# A minibinder against Sigma-70 region 2

The target is Sigma-70 region 2, from Eubacteriales.

Target sequence: MDQAELEALMLAQYDTIYAYCWRHVGQQELARDLTQTTFLRFWQHRDRYRHDGRALNYLYTIAGNLCKDWCKRKKPVALEDLPESRRDPGAPSPDQDTALTVRAALAALPFAQRNALLLYYEQGFTAAEIAAITHTTVPAVRYRLHRAKRRLQELLKEELP

Starting minibinder: KKKKLEKLKKFLDFLIKAYKKGNSNVPFLEFINYMDKFDDDDDDEDEKEIKKIKRKYFRKFLQ

All structures and outcomes here come from computational prediction, not measurement, and real binding may differ.

## Helix 3 and the acidic loop

Step 1 makes R55L in helix 3 of the binder, and the variant ranks lower than the starting design. Arg55 lies against the target's Glu122 and hydrogen bonds to the backbone of target Tyr121 and Glu122. Leucine keeps the contact with Glu122 but loses the hydrogen bonds, and binder Phe58 slips off target Leu118. A long, positive side chain probably suits this acidic spot better than a short, greasy one.

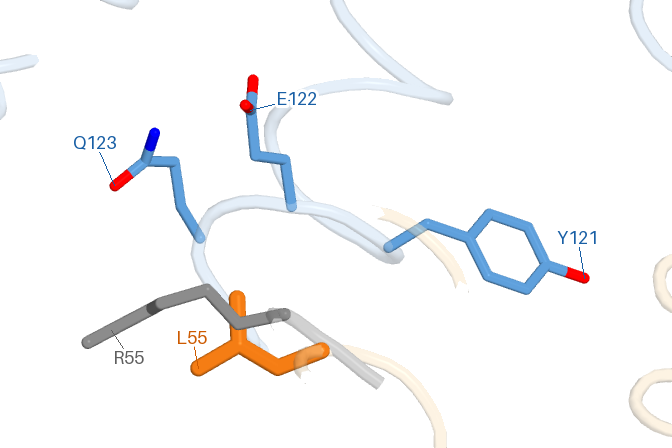
R55L beside target Tyr121, Glu122 and Gln123, with the old side chain in gray, the new one in orange and the target's residues in blue. Throughout, dashed lines are the polar contacts of just the one model drawn; the text counts only contacts that most of the models share.

Step 2 tries D39W in the binder's acidic loop, and the ranking is essentially unchanged. Asp39 hydrogen bonds to target Tyr120, whereas tryptophan finds no lasting partner. That bond seems to contribute little, and the starting design remains the running best.

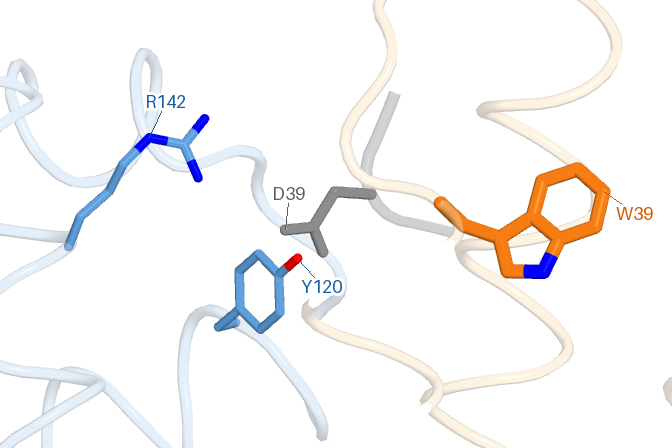
D39W with target Tyr120 and Arg142.

In step 3, F58Y in helix 3 gives a poorer predicted binder. Phe58 nestles among the target's Leu118, Tyr121 and Glu122, but with tyrosine the model cannot place the binder reliably. The only addition is a hydroxyl, which may lack either room or a hydrogen-bonding partner here.

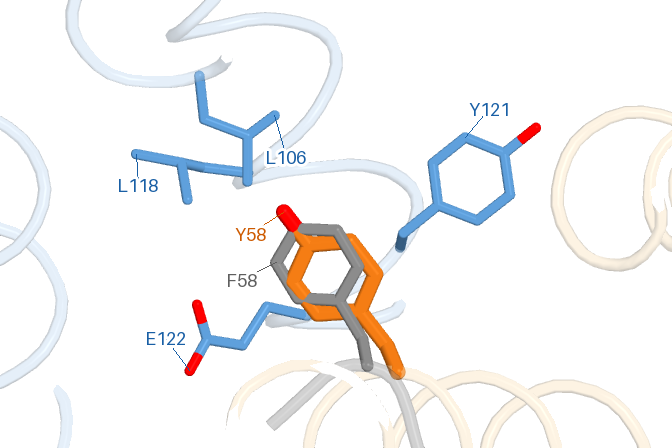
F58Y with target Leu106, Leu118, Tyr121 and Glu122.

## Around the target's Val102 and Leu156

Step 4 puts F28M into helix 2, an edit predicted to destabilize the complex. Phe28 rests on target Val102 and Leu156, and the methionine variant has no dependable pose. Methionine is also hydrophobic, so the flat, rigid shape of the ring probably matters too.

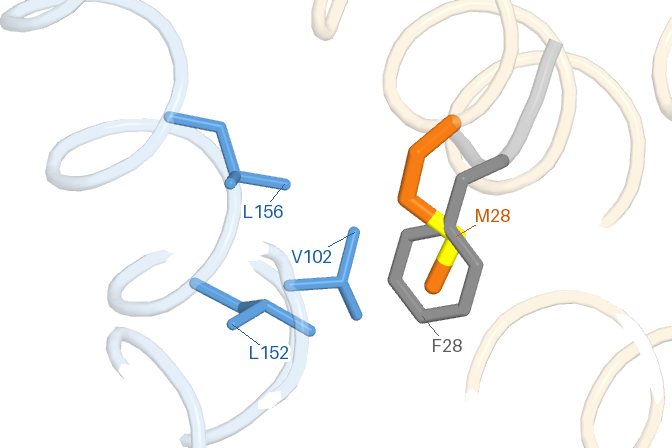
F28M with target Val102, Leu152 and Leu156.

Step 5, L62H near the end of helix 3, underperforms in silico. Leu62 sits against the target's Arg23, Val102 and Leu106, and its backbone hydrogen bonds to target Arg103. With histidine, the binder's position becomes uncertain. A polar ring is plausibly a poor substitute beside valine and leucine.

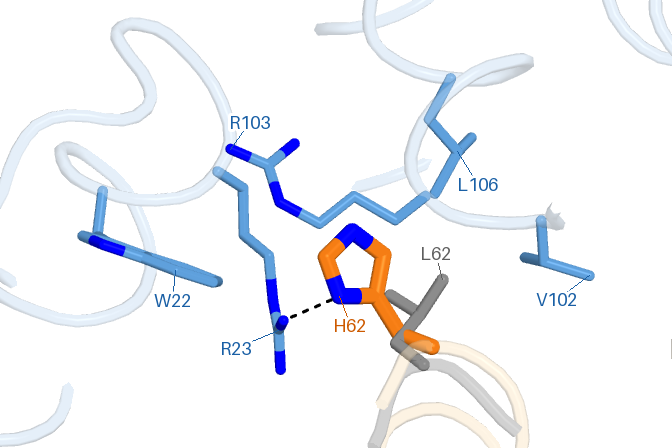
L62H with target Trp22, Arg23, Val102, Arg103 and Leu106.

Step 6 combines N25R and N33I in helix 2, and the pair ranks lower. Arg25 keeps the asparagine's contact with target Leu156, reaches target Thr101 and forms a salt bridge with target Glu159. Binder position 33 only grazes target Gln153, before and after. These contacts do not explain the drop, and neither edit can be blamed separately.

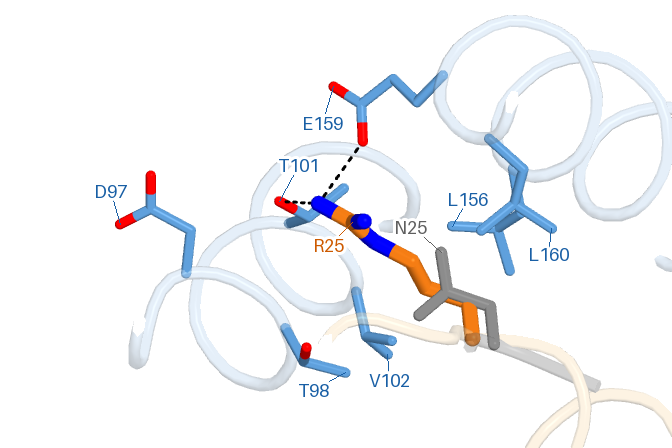
N25R with target Asp97, Thr98, Thr101, Val102, Leu156, Glu159 and Leu160.

Step 7 makes F28Y in helix 2, and the design is far less likely to bind, by the model. The pose in which Phe28 covers target Val102 and Leu156 gives way to an unreliable one. Burying a hydroxyl against nonpolar side chains is costly, which may be the trouble. Together with the methionine result, this suggests a site selective for both shape and nonpolar character.

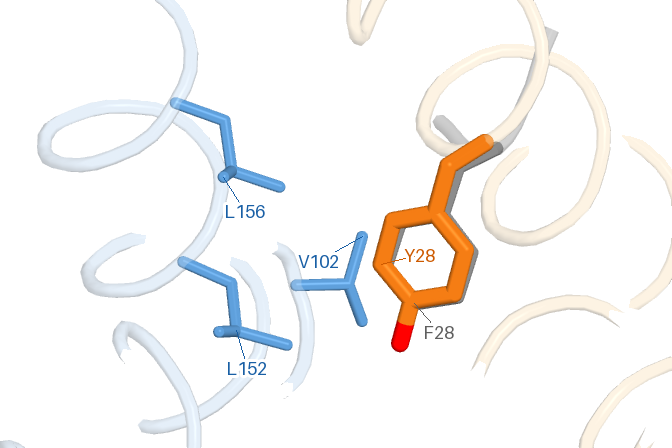
F28Y with target Val102, Leu152 and Leu156.

Step 8 pairs F28W in helix 2 with D40H in the acidic loop, and the result ranks far lower. The edits replace the phenyl ring on target Val102 and Leu156 and the aspartate that forms a salt bridge with target Arg142. No convincing arrangement emerges. Tryptophan may be too bulky, but the lost negative charge could also contribute.

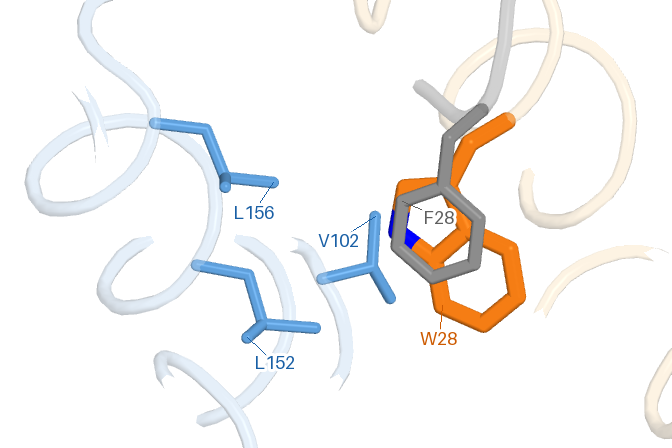
F28W with target Val102, Leu152 and Leu156.

## Helix 2 and the loop before it

With I32Y in helix 2, step 9 yields a poorer predicted binder. Ile32 fits against target Tyr121 and Lys149, and its backbone hydrogen bonds to that tyrosine. Tyr32 touches both and adds target Leu117, but loses the hydrogen bond.

Elsewhere, binder Tyr19, Asn33 and Arg59 gain hydrogen bonds, while Arg59 loses its salt bridge to target Glu122, and binder Lys51 and Phe58 leave target Gly124 and Leu118, respectively. The larger ring may shift how the whole binder sits, so new contacts need not mean a better fit.

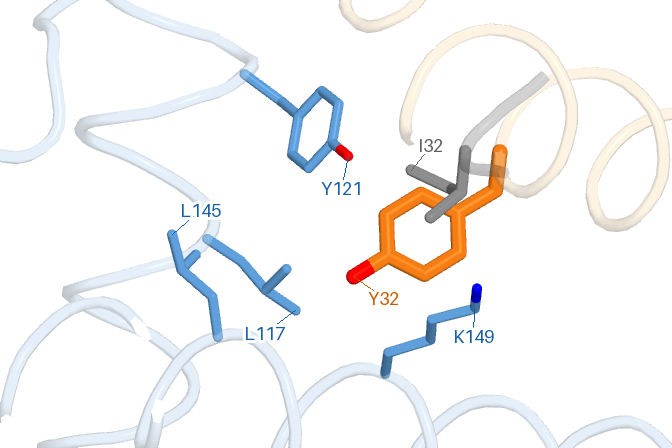
I32Y with target Leu117, Tyr121, Leu145 and Lys149.

Step 10 introduces N23D in the loop between helices 1 and 2, and the design ranks about level with the running best. Neither side chain stays in contact with the target, which probably explains why the added charge matters so little. The edit is not kept.

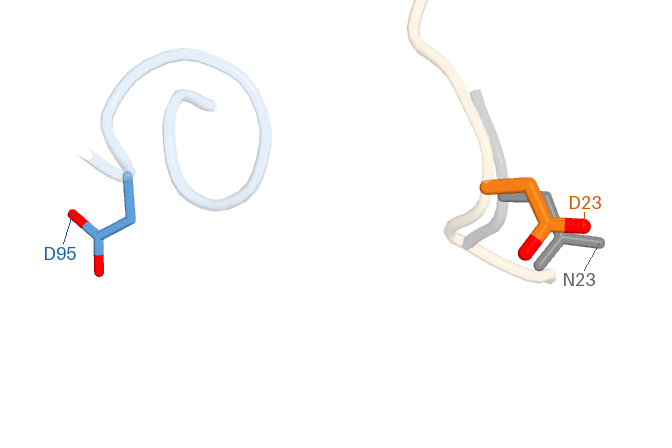
N23D with target Asp95.

Step 11 joins G22S, in that same loop, to F28Y, and the variant underperforms badly in silico. Gly22 has no stable target contact to lose, whereas Phe28 lies on target Val102 and Leu156. The model cannot settle on a pose. F28Y alone already causes a large drop, so serine evidently offers no rescue, though its own effect is unknown. The starting design is still the running best.

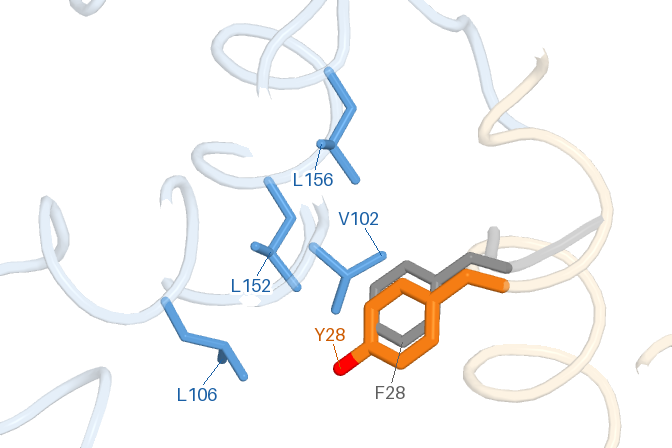
F28Y with target Val102, Leu106, Leu152 and Leu156.

## The basic residues of helix 3

Step 12 makes K51R in helix 3, and the variant ranks higher. Lys51 touches target Gly124, while arginine lies against Thr126 in the same target loop. Binder Lys54 also picks up target Tyr120. Against that, binder Arg55 loses a hydrogen bond and Arg59 a salt bridge, both with target Glu122, and binder Phe58 leaves target Leu118.

Arginine keeps the charge and offers a longer reach and a broader tip, which may suit this loop, although the mixed changes give no simple explanation. K51R enters the running best.

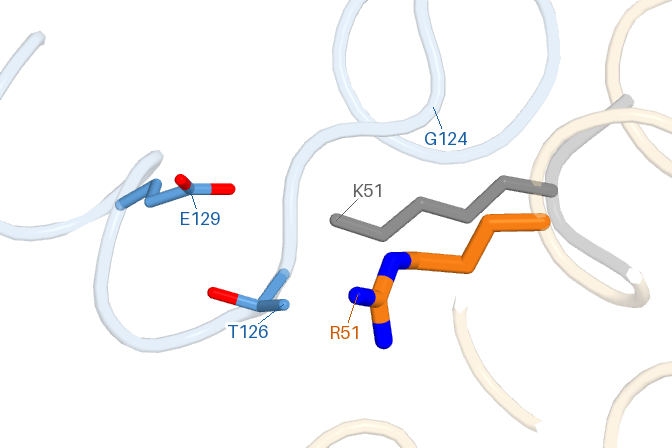
K51R with target Gly124, Thr126 and Glu129.

Step 13 tests R59F in helix 3, and by the model this design is less likely to bind. Arg59 still leans on target Glu122, even without the salt bridge, while phenylalanine merely brushes it and target Arg23. A nonpolar ring seems to gain little between these charged residues, so Arg59 stays.

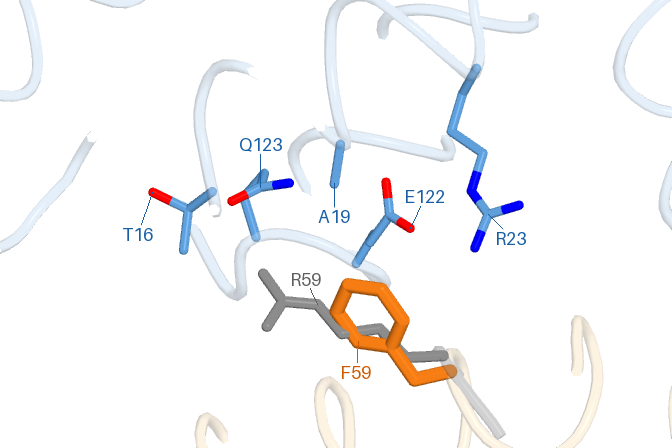
R59F with target Thr16, Ala19, Arg23, Glu122 and Gln123.

In step 14, K54R in helix 3 is predicted to stabilize the complex. Lys54 rests against target Tyr120 and Tyr121. Arginine preserves that packing and adds hydrogen bonds to the target, reaching Tyr120 itself and the backbone of Tyr120 and Phe125.

Its guanidinium group can donate hydrogen bonds in several directions within a plane, which likely outweighs binder Arg59 losing touch with target Glu122. The running best now carries K51R and K54R.

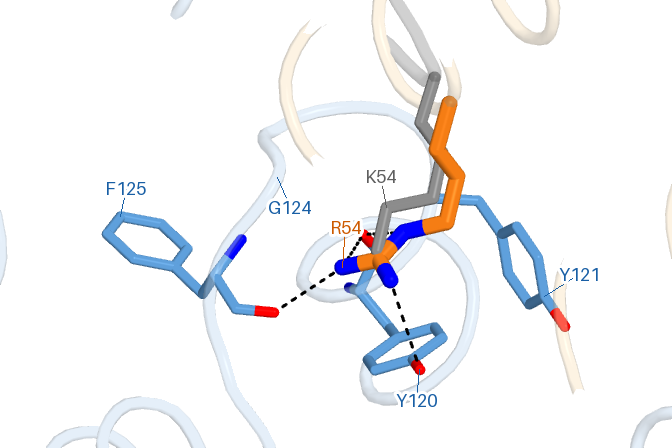
K54R with target Tyr120, Tyr121, Gly124 and Phe125.

## Helix 2 and the loop after it

Step 15 makes M35F and D36M together in helix 2, and the pair outperforms the running best in silico. Met35 only skims target Tyr121, whereas Phe35 sits firmly against it and hydrogen bonds through its backbone to target Tyr120. Asp36 forms a salt bridge with target Lys149, which Met36 trades for packing against that lysine and target Leu145. Lysine's long carbon chain can serve as a hydrophobic surface.

Binder Leu29, Phe31 and Phe58 also gain contact with target Leu152, Tyr121 and Leu118, respectively, while binder Asn25 loses a hydrogen bond to the backbone of target Leu100. Broader nonpolar contact is a plausible cause of the gain, but this step cannot divide the credit. Both edits are carried forward.

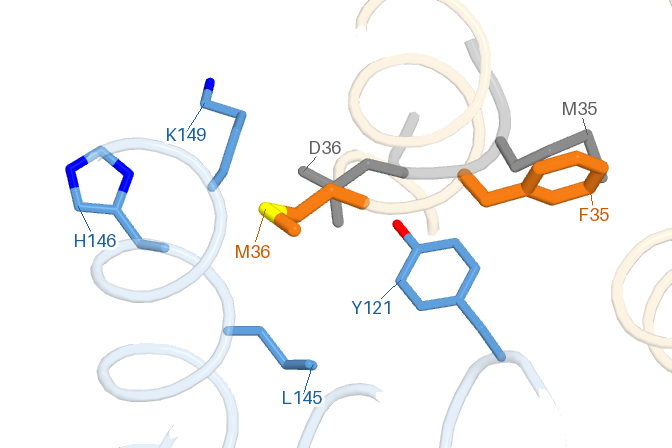
D36M and M35F with target Tyr121, Leu145, His146 and Lys149.

Step 16 applies F35M, leaving Met36 in place, and the variant ranks lower. Methionine still touches target Tyr121, but the backbone hydrogen bond to target Tyr120 disappears. This reversal shows that Phe35 contributes in the current design, perhaps because its ring seats the helix better against the tyrosines. It does not tell us what D36M does alone. Phe35 stays.

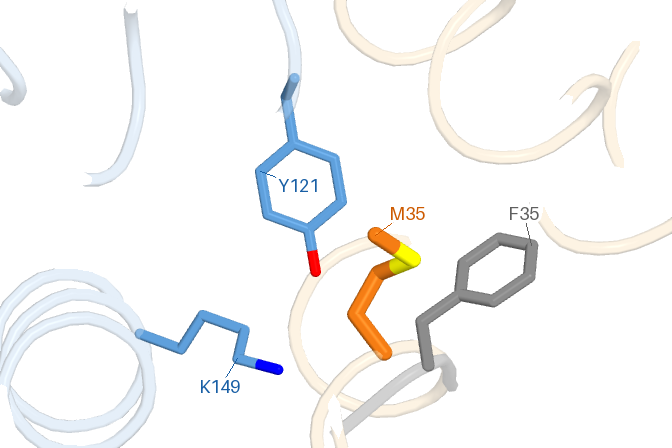
F35M with target Tyr121 and Lys149, the old binder laid onto the new pose.

Step 17, N25Y in helix 2, leaves the predicted binding much as it was. Asn25 touches target Leu156, while tyrosine also spreads over target Thr98, Thr101, Val102 and Glu158 and hydrogen bonds to Thr101. Binder Tyr19 and Leu62 gain contacts as well. Why this larger footprint brings no benefit is unclear, and the edit is not kept.

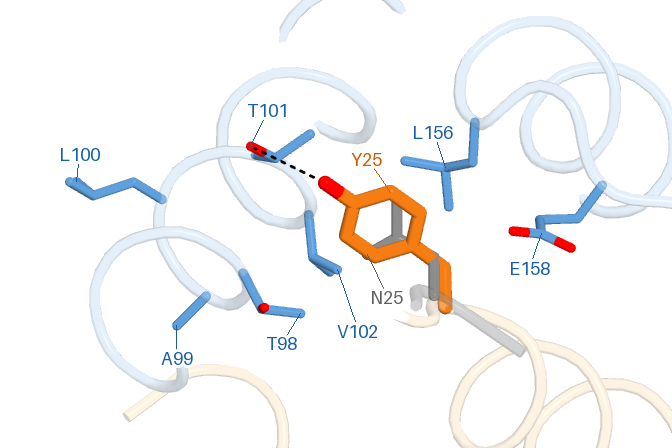
N25Y with target Thr98, Ala99, Leu100, Thr101, Val102, Leu156 and Glu158.

Step 18 places F31D in helix 2, giving a much poorer predicted binder. Phe31 lies against target Tyr121, and with aspartate the model finds no trustworthy placement. The edit probably puts a charge where a nonpolar surface is needed, and it may also disturb the binder's own helix.

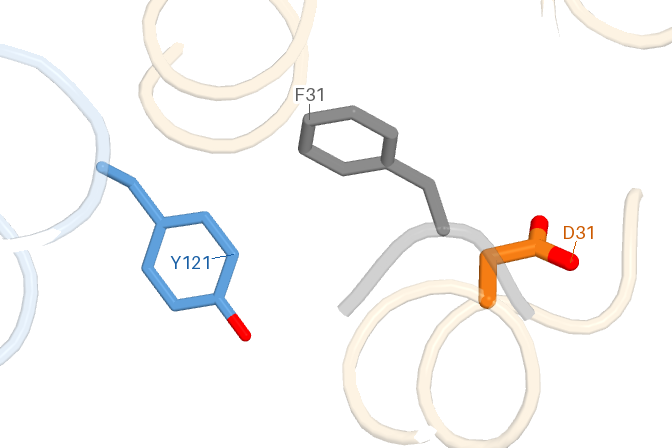
F31D with target Tyr121, the variant laid onto the earlier design's pose.

Step 19 tries D41T in the acidic loop, with no appreciable change in rank. Neither residue engages the target consistently, so this charge appears dispensable. The running best is unchanged.

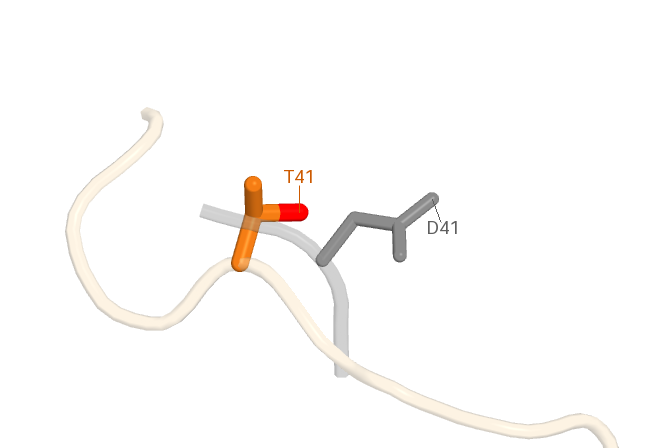
D41T, with no target residue close enough to be drawn.

## The whole interface

The best design overall is the one from step 15, carrying M35F, D36M, K51R and K54R. It ranks far higher than the starting design, and its interface is predicted with confidence.

Final sequence: KKKKLEKLKKFLDFLIKAYKKGNSNVPFLEFINYFMKFDDDDDDEDEKEIRKIRRKYFRKFLQ

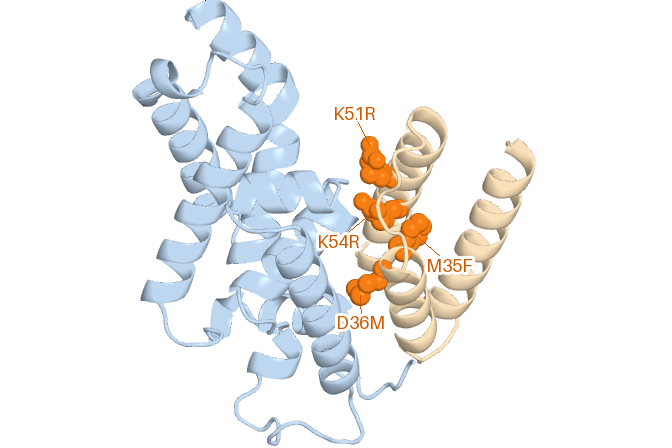
The final complex, with the target in pale blue, the binder in pale orange and the side chains that differ from the start as orange spheres.

## What this target wants

The predictions favor a hydrophobic, largely aromatic surround for target Tyr121, supplied by binder Phe31, Ile32, Phe35 and Phe58. Next to it, binder Met36 covers target Leu145 and Lys149, though its benefit is seen only together with Phe35. A further nonpolar patch, at target Val102, Leu106 and Leu156, is best served among the residues tried by binder Phe28 and Leu62.

Along the target's stretch from Tyr120 to Thr126, the predictions favor arginine: over lysine at binder positions 51 and 54, and over the hydrophobic replacements tried at 55 and 59, which face target Glu122.

They disfavor a hydroxyl on the ring at binder position 28 or 58, methionine at 28 or 35, tyrosine at 32, aspartate at 31 and histidine at 62. Binder loop positions 23, 39 and 41 tolerate the edits tried, and extra contacts from position 25 bring no predicted gain. Overall, the model favors close-fitting nonpolar side chains in the center, bordered by arginines that can reach the target's backbone.